# Side-chain changes in a minibinder for a PadR family regulator

The target was a putative PadR family transcriptional regulator from Austwickia: MNDDTTRNTYPPTWVRATLELVILGLVADEPRHGYAITTRLEEAGFGTLRGGSIYPVLARLEDAGHITADWIEPRTGPGRKNYTITELGRTRLTRDTHTWRHFAADILHLTQPHQPPDTHPHHR

The starting binder was a 65-residue miniprotein: RKFSREQLERILRDVQDDFQHFEWNARQVAAGGAPGPPEDFPFNSPEEARRYFREAIAELEALLQ

The two are predicted to dock like this:
Amino acid sequence: MNDDTTRNTYPPTWVRATLELVILGLVADEPRHGYAITTRLEEAGFGTLRGGSIYPVLARLEDAGHITADWIEPRTGPGRKNYTITELGRTRLTRDTHTWRHFAADILHLTQPHQPPDTHPHHR
Amino acid sequence: RKFSREQLERILRDVQDDFQHFEWNARQVAAGGAPGPPEDFPFNSPEEARRYFREAIAELEALLQ
């Protein structure tokens, strides 16, 4: 199957590197089941995720104690896991978000040539 | 990262549970008796969604063999 069906805003390696942080933030916003998270990631332009890549991330977050899972049994149809952020998860989210802000600013500084306020002409 | 066998089995069940829920919702929509899944369904078709879940299951099963 060709990969031209995706309309990805971001490089896949960037998405994979940030996926754990983003998923933690989505769960903090409101409790969610698995493929509802996939929907939000696609909406944000993270749409190169294939093969259920979010489920290993959810498992790592759960094992680390940053989210918890509850089984929700509806009146009709099959049940499924619903994820909720923990207090430890909120602490991690706050700290990682602050770290990300500094990281992103550094990337912008390092990759966009900055013209110093006192630029010296050197051409001849 | 490596997962233990128990962790992989849990992840596989989580994918299978979501797939079962998706399939149930798809059948309700096709029967005309219920609204579909969330309005921003991330797949272009039910078949694309099935491929997503089946691919995940196949990958996990290969790791468990």

The site on the target included a helical surface bearing Tyr35, Gly51, Gly52, Tyr55 and Pro56, and a loop from Thr76 to Gly79, followed by Arg80. The binder presented two helices and the loop joining them. All structures and binding effects described here were inferred by computation, not observed. Each round tested one mutation in the template, meaning the best design up to that point.

## Round 1: Ile11

The first mutation put methionine in place of Ile11, which lay in the binder's first helix against target Tyr55, Pro56 and Ala59. The variant scored below the template and was dropped. Methionine touched the same residues, so the contacts did not explain the loss, although its flexible chain may have been costlier to hold still.

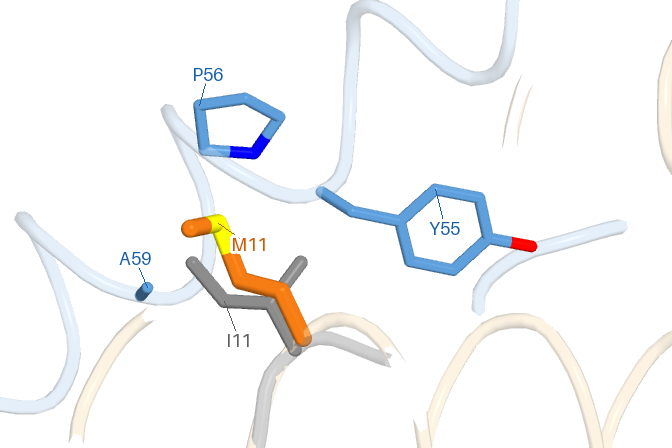
Methionine in place of Ile11 beside target Tyr55, Pro56 and Ala59, with the old side chain gray, the new one orange and target residues blue. Only one of the repeated predictions is pictured each time, with dashes for its possible hydrogen bonds; the text counts only contacts that most of the models share.

## Round 2: Trp24

Trp24, further along that helix, covered target Thr76, Gly77 and Pro78. With valine in its place, the modelled interface deteriorated sharply, and tryptophan stayed. Valine reached Gly77 and Pro78 but not Thr76. A broad, flat ring probably suited this loop, where glycine leaves the backbone exposed.

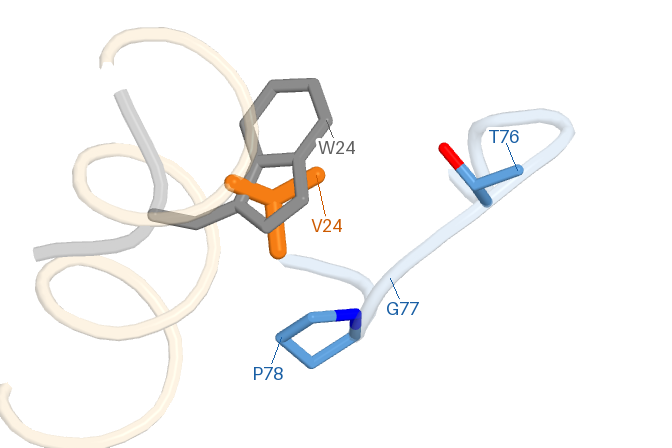
Valine in place of Trp24, with target Thr76, Gly77 and Pro78.

## Round 3: Asp40

Glycine was tried in place of Asp40, a residue of the binder's connecting loop that only grazed target Thr39. The variant scored about level with the template, which was retained. The glycine backbone hydrogen-bonded to Thr39, and the acidic side chain appeared dispensable.

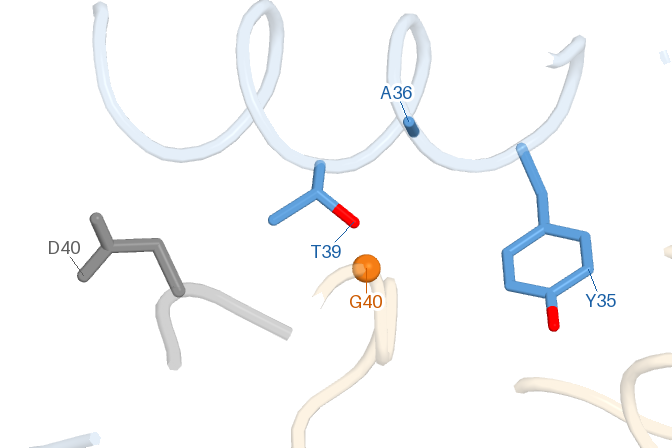
Glycine in place of Asp40 near target Tyr35, Ala36 and Thr39, with the old binder laid onto the new pose.

## Round 4: Leu60

Leu60, in the binder's second helix, had no lasting contact with the target. Phenylalanine in its place scored above the template, and this variant became the new template. The ring lay against target Gly52 and Pro56. It probably bridged a gap that leucine could not, burying nonpolar surface beside the glycine.

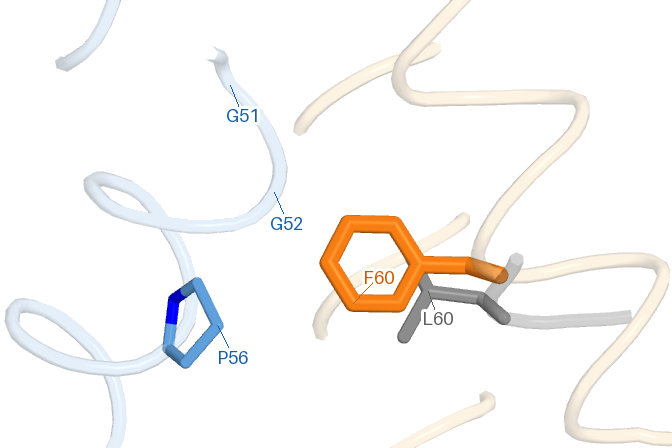
Phenylalanine in place of Leu60, with target Gly51, Gly52 and Pro56.

## Round 5: Gln20

The next mutation put arginine in place of Gln20, a first-helix residue resting on target Pro78. The modelled interface was essentially unchanged, so glutamine remained. Arginine rested on the same proline, and its charge found no partner.

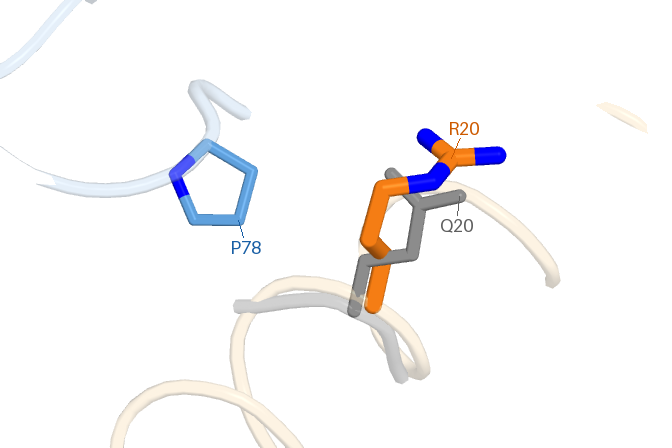
Arginine in place of Gln20, with target Pro78.

## Round 6: His21

Glutamine was tested in place of His21, which leaned on target Pro78 and Arg80 from the first helix and hydrogen-bonded to Arg80. This design scored below the template and was set aside. Glutamine kept only the Pro78 contact, and binder Tyr52 lost its packing against target Thr38 and Tyr55. Giving up a hydrogen bond without a replacement may have contributed.

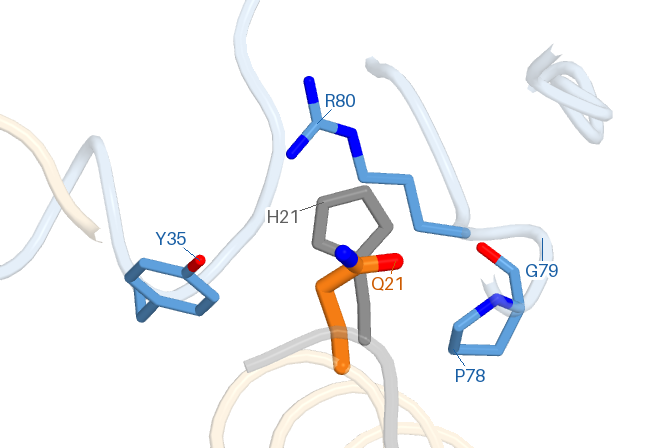
Glutamine in place of His21, with target Tyr35, Pro78, Gly79 and Arg80.

## Round 7: Asp18

Asp18, midway along the binder's first helix, sat against target Tyr35 and Tyr55 and hydrogen-bonded to the latter. Alanine in its place scored far below the template and was discarded. The methyl group scarcely reached either tyrosine, and binder Tyr52 also lost contact with Tyr55. A carboxylate readily accepts a hydrogen bond from a tyrosine hydroxyl, and this one probably anchored the helix.

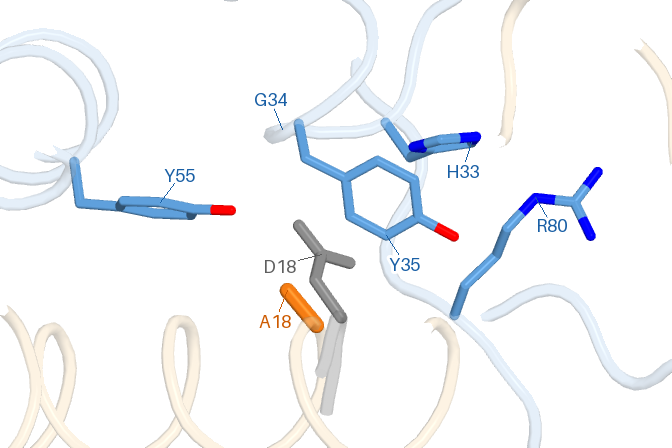
Alanine in place of Asp18, with target residues including Tyr35, Tyr55 and Arg80.

## Round 8: Asp18

Leucine, similar in shape but nonpolar, was then tried in place of Asp18, the hydrogen-bond partner of target Tyr55. The modelled interface deteriorated severely, and aspartate was kept. Leucine made contact with target Tyr35 and Arg80 but not Tyr55. Taken with the alanine result, this suggested that bulk could not substitute for the polar interaction.

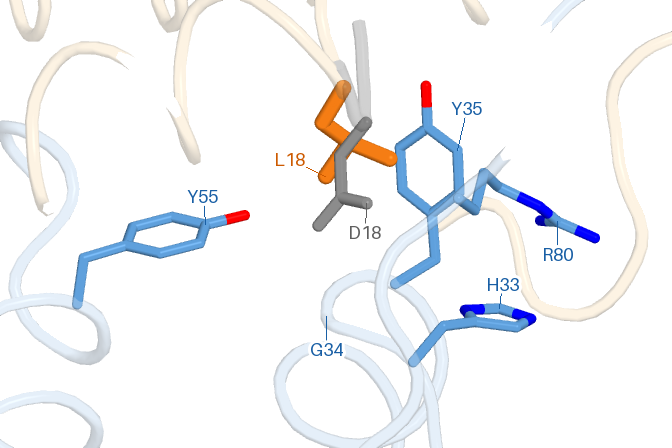
Leucine in place of Asp18, with target residues including Tyr35, Tyr55 and Arg80.

## Round 9: Asp40

In the current template, binder Asp40 hydrogen-bonded to target His33. Lysine in its place scored much the same and was not adopted. It only brushed target Thr39 and Glu43, while salt bridges appeared from binder Arg10 to target Glu62 and from binder Glu39 to target Arg80. Either these offset the lost bond or that bond mattered little.

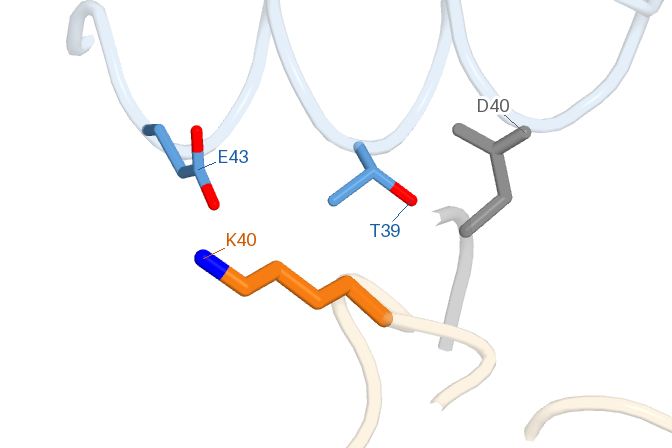
Lysine in place of Asp40 near target Thr39 and Glu43, with the old binder laid onto the new pose.

## Round 10: Ala56

This mutation put lysine in place of Ala56, where the binder's second helix met target Gly51. The variant scored far below the template and went no further. Lysine lay against target Ser53 instead, and binder Tyr52 lost its hydrogen bond and packing with target Thr38. The long side chain probably could not fit where alanine had allowed a close approach.

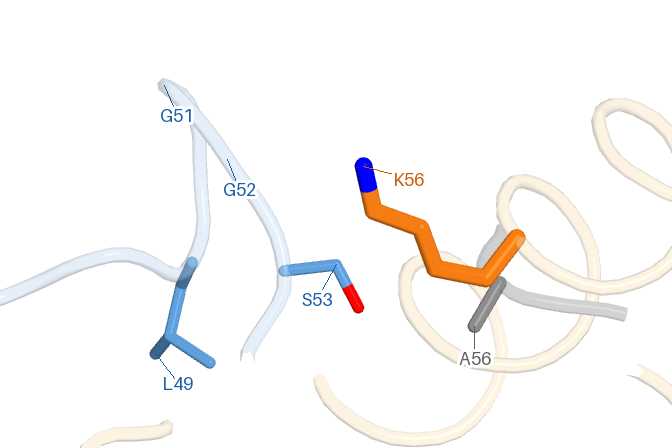
Lysine in place of Ala56, with target Leu49, Gly51, Gly52 and Ser53.

## Round 11: Ala56

Asparagine was next tested in place of Ala56, opposite target Gly51. The modelled interface deteriorated greatly, so alanine stayed. Asparagine hydrogen-bonded to target Ser53, but the Gly51 contact disappeared, and binder Tyr52 came away from target Arg50 and Gly51. Even this shorter side chain seemed too large, and a new hydrogen bond did not compensate.

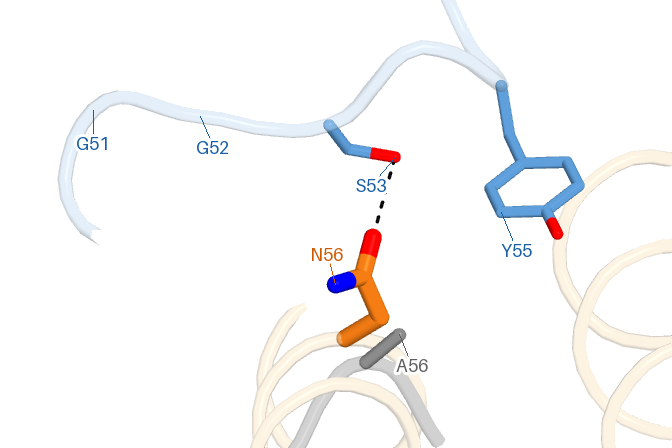
Asparagine in place of Ala56, with target Gly51, Gly52, Ser53 and Tyr55.

## Round 12: Asp40

Alanine in place of Asp40 altered the loop residue that bonded to target His33. The variant scored on a par with the template, which stood. Alanine merely skimmed target Tyr35, and binder Asp18 gained a hydrogen bond to the backbone of target Gly34. Since glycine, lysine and alanine were all tolerated, this side chain probably contributed little.

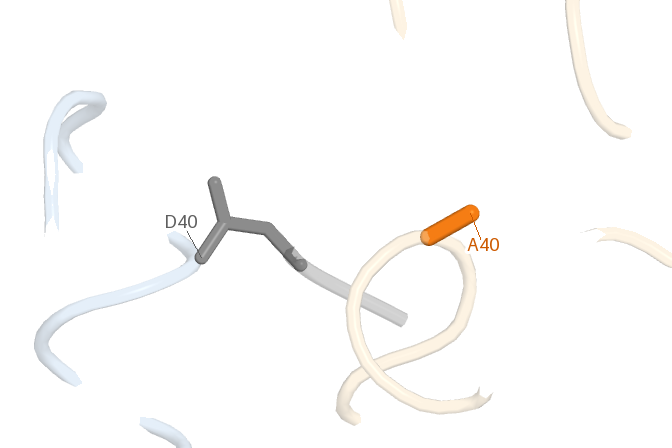
Alanine in place of Asp40, with the old binder laid onto the new pose and no target residue close enough to draw.

## Round 13: His21

Threonine was tried in place of His21, which touched target Pro78 and hydrogen-bonded to Arg80. The modelled interface neither improved nor deteriorated appreciably, and histidine was retained. Threonine lost those contacts but hydrogen-bonded to the backbone of target Gly79, while binder Asp18 gained a bond to the Gly34 backbone of the target. These replacements may explain why it fared better than glutamine.

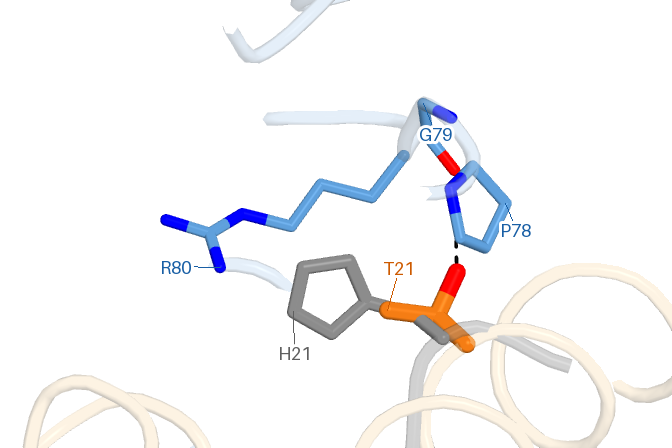
Threonine in place of His21, with target Pro78, Gly79 and Arg80.

## Round 14: Ala34

Ala34 lay in the binder's connecting loop, without steady contact with the target. With glutamate in its place, the modelled interface improved, and the variant became the template. Glutamate made no steady contact either, but binder His21 gained a hydrogen bond to target Tyr35, and binder Glu39 settled against target Ala36. The benefit was presumably indirect, perhaps through the shape of the loop.

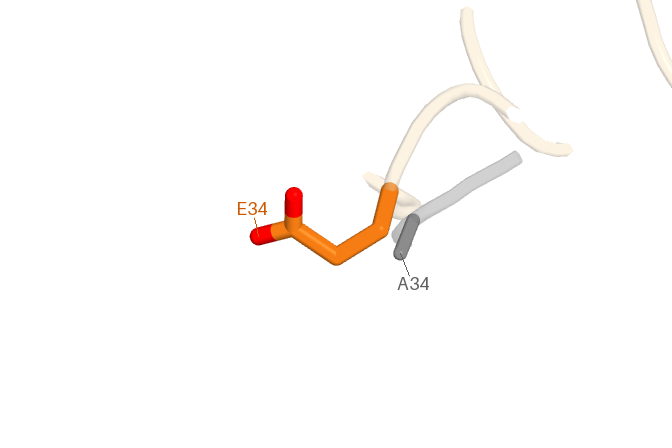
Glutamate in place of Ala34, with no target residue close enough to draw.

## Round 15: Gln20

Arginine in place of Gln20, still resting on target Pro78, was tested on the new template. The two designs scored about equally, and glutamine stayed. Arginine again touched only the proline, suggesting that either long side chain could supply this packing.

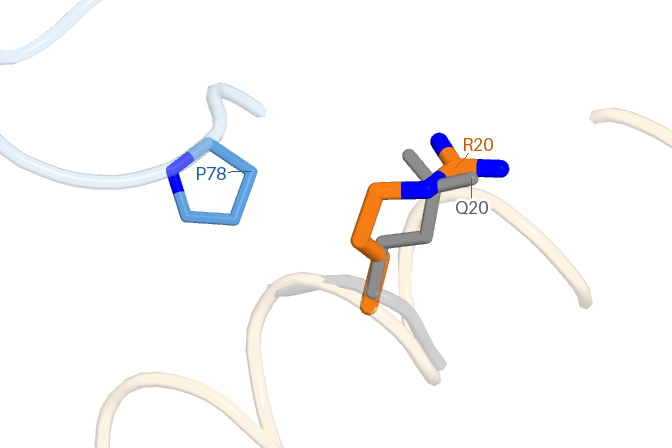
Arginine in place of Gln20, with target Pro78.

## Round 16: Arg27

The mutation here put glutamate in place of Arg27, a first-helix residue with no persistent target contact. It scored below the template and was dropped. Glutamate likewise stayed clear of the target, so the contacts offered no explanation. Reversing the charge may have unsettled the binder itself.

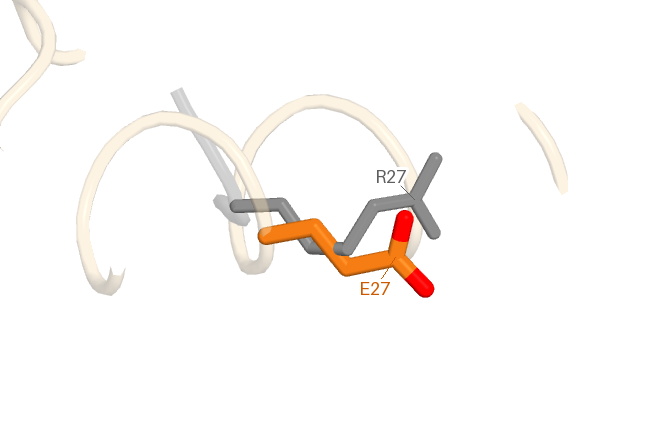
Glutamate in place of Arg27, with no target residue close enough to draw.

## Round 17: Arg10

Arg10, in the binder's first helix, formed a salt bridge with target Asp63 and a hydrogen bond to the Ala59 backbone, while lying near the positive Lys81. Asparagine in its place left the modelled interface about as good as before and was not carried forward. It made no steady target contact. Relief of the repulsion from Lys81 may have balanced the lost attractions.

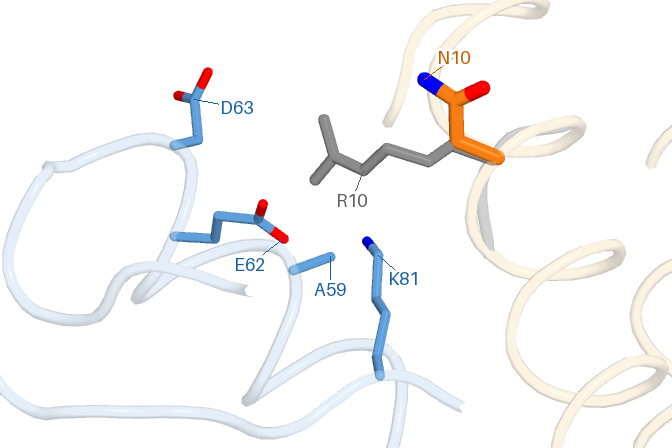
Asparagine in place of Arg10, with target Ala59, Glu62, Asp63 and Lys81.

## Round 18: Phe3

Glutamine was tried in place of Phe3, which lay against target Pro56 and Arg60 from the binder's N-terminal loop. The modelled interface deteriorated, and phenylalanine was kept. Glutamine hardly reached Pro56 and lost Arg60. An aromatic face can pack against both proline and arginine, which the narrower, polar side chain probably could not reproduce.

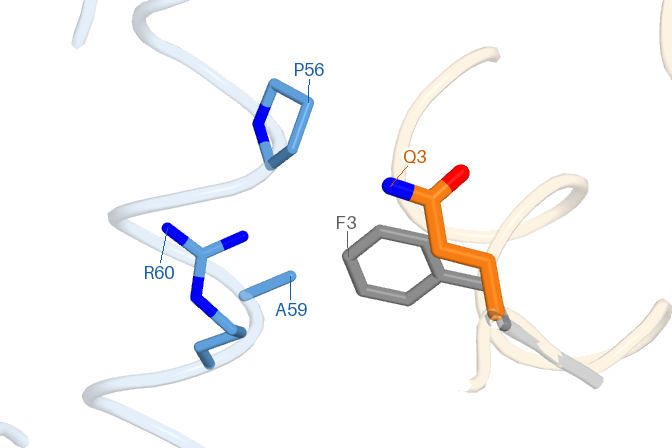
Glutamine in place of Phe3, with target Pro56, Ala59 and Arg60.

## Round 19: His21

Binder His21 now hydrogen-bonded to target Tyr35 and leaned on Arg80. Glutamine in its place scored below the template and was discarded. It kept the Arg80 packing but not the hydrogen bond, and binder Asp18 and Phe22 lost their packing against Tyr35. As in round 6, the likely cost was a hydrogen bond left unreplaced.

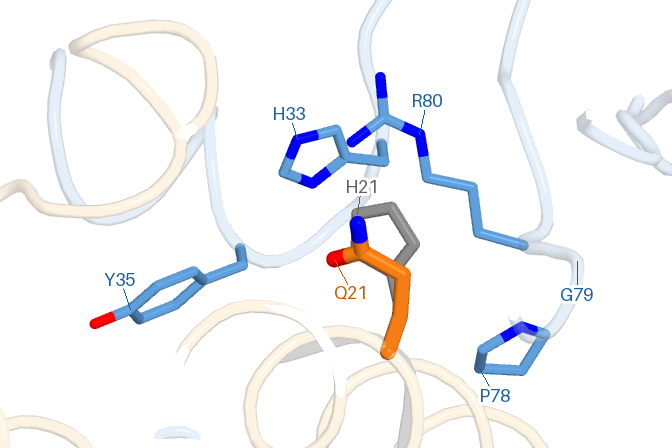
Glutamine in place of His21, with target residues including Tyr35, Pro78 and Arg80.

## The resulting design

The best design came from round 14, with phenylalanine in place of Leu60 and glutamate in place of Ala34. It scored above the starting binder, and its interface was predicted with confidence.

Its sequence was: RKFSREQLERILRDVQDDFQHFEWNARQVAAGGEPGPPEDFPFNSPEEARRYFREAIAEFEALLQ

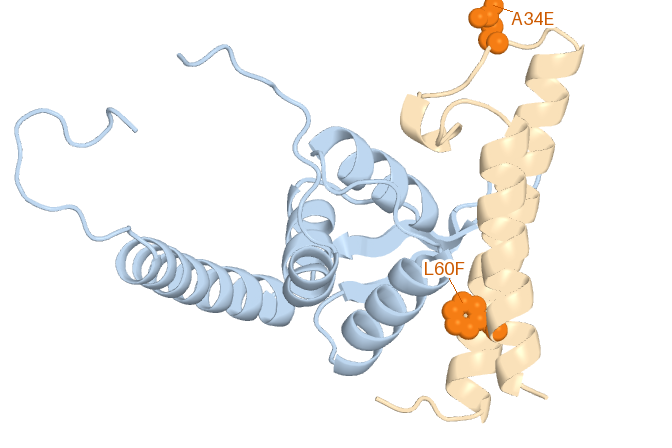
The whole final complex, with the target pale blue, the binder pale orange and the side chains that differ from the start as orange spheres.

## What the predictions favored

The modelled interface depended most on three of the binder positions tested. Position 18 favored aspartate, hydrogen-bonded to target Tyr55, over nonpolar side chains. Position 24 favored a broad tryptophan ring across the target loop from Thr76 to Pro78. Position 56 favored a small alanine against target Gly51, and lysine or asparagine there was heavily penalized.

Around target Pro56, the predictions favored phenylalanine at binder positions 3 and 60, and isoleucine over methionine at 11. Position 21 did best with a side chain that kept a hydrogen bond to the target, as histidine and threonine did and glutamine did not. Away from the target, glutamate was favored at binder position 34 but disfavored at 27, for uncertain reasons. Positions 10, 20 and 40 tolerated the changes tried. The changes to avoid were those that shrank the aromatic contacts, removed the polar partner of target Tyr55 or crowded target Gly51.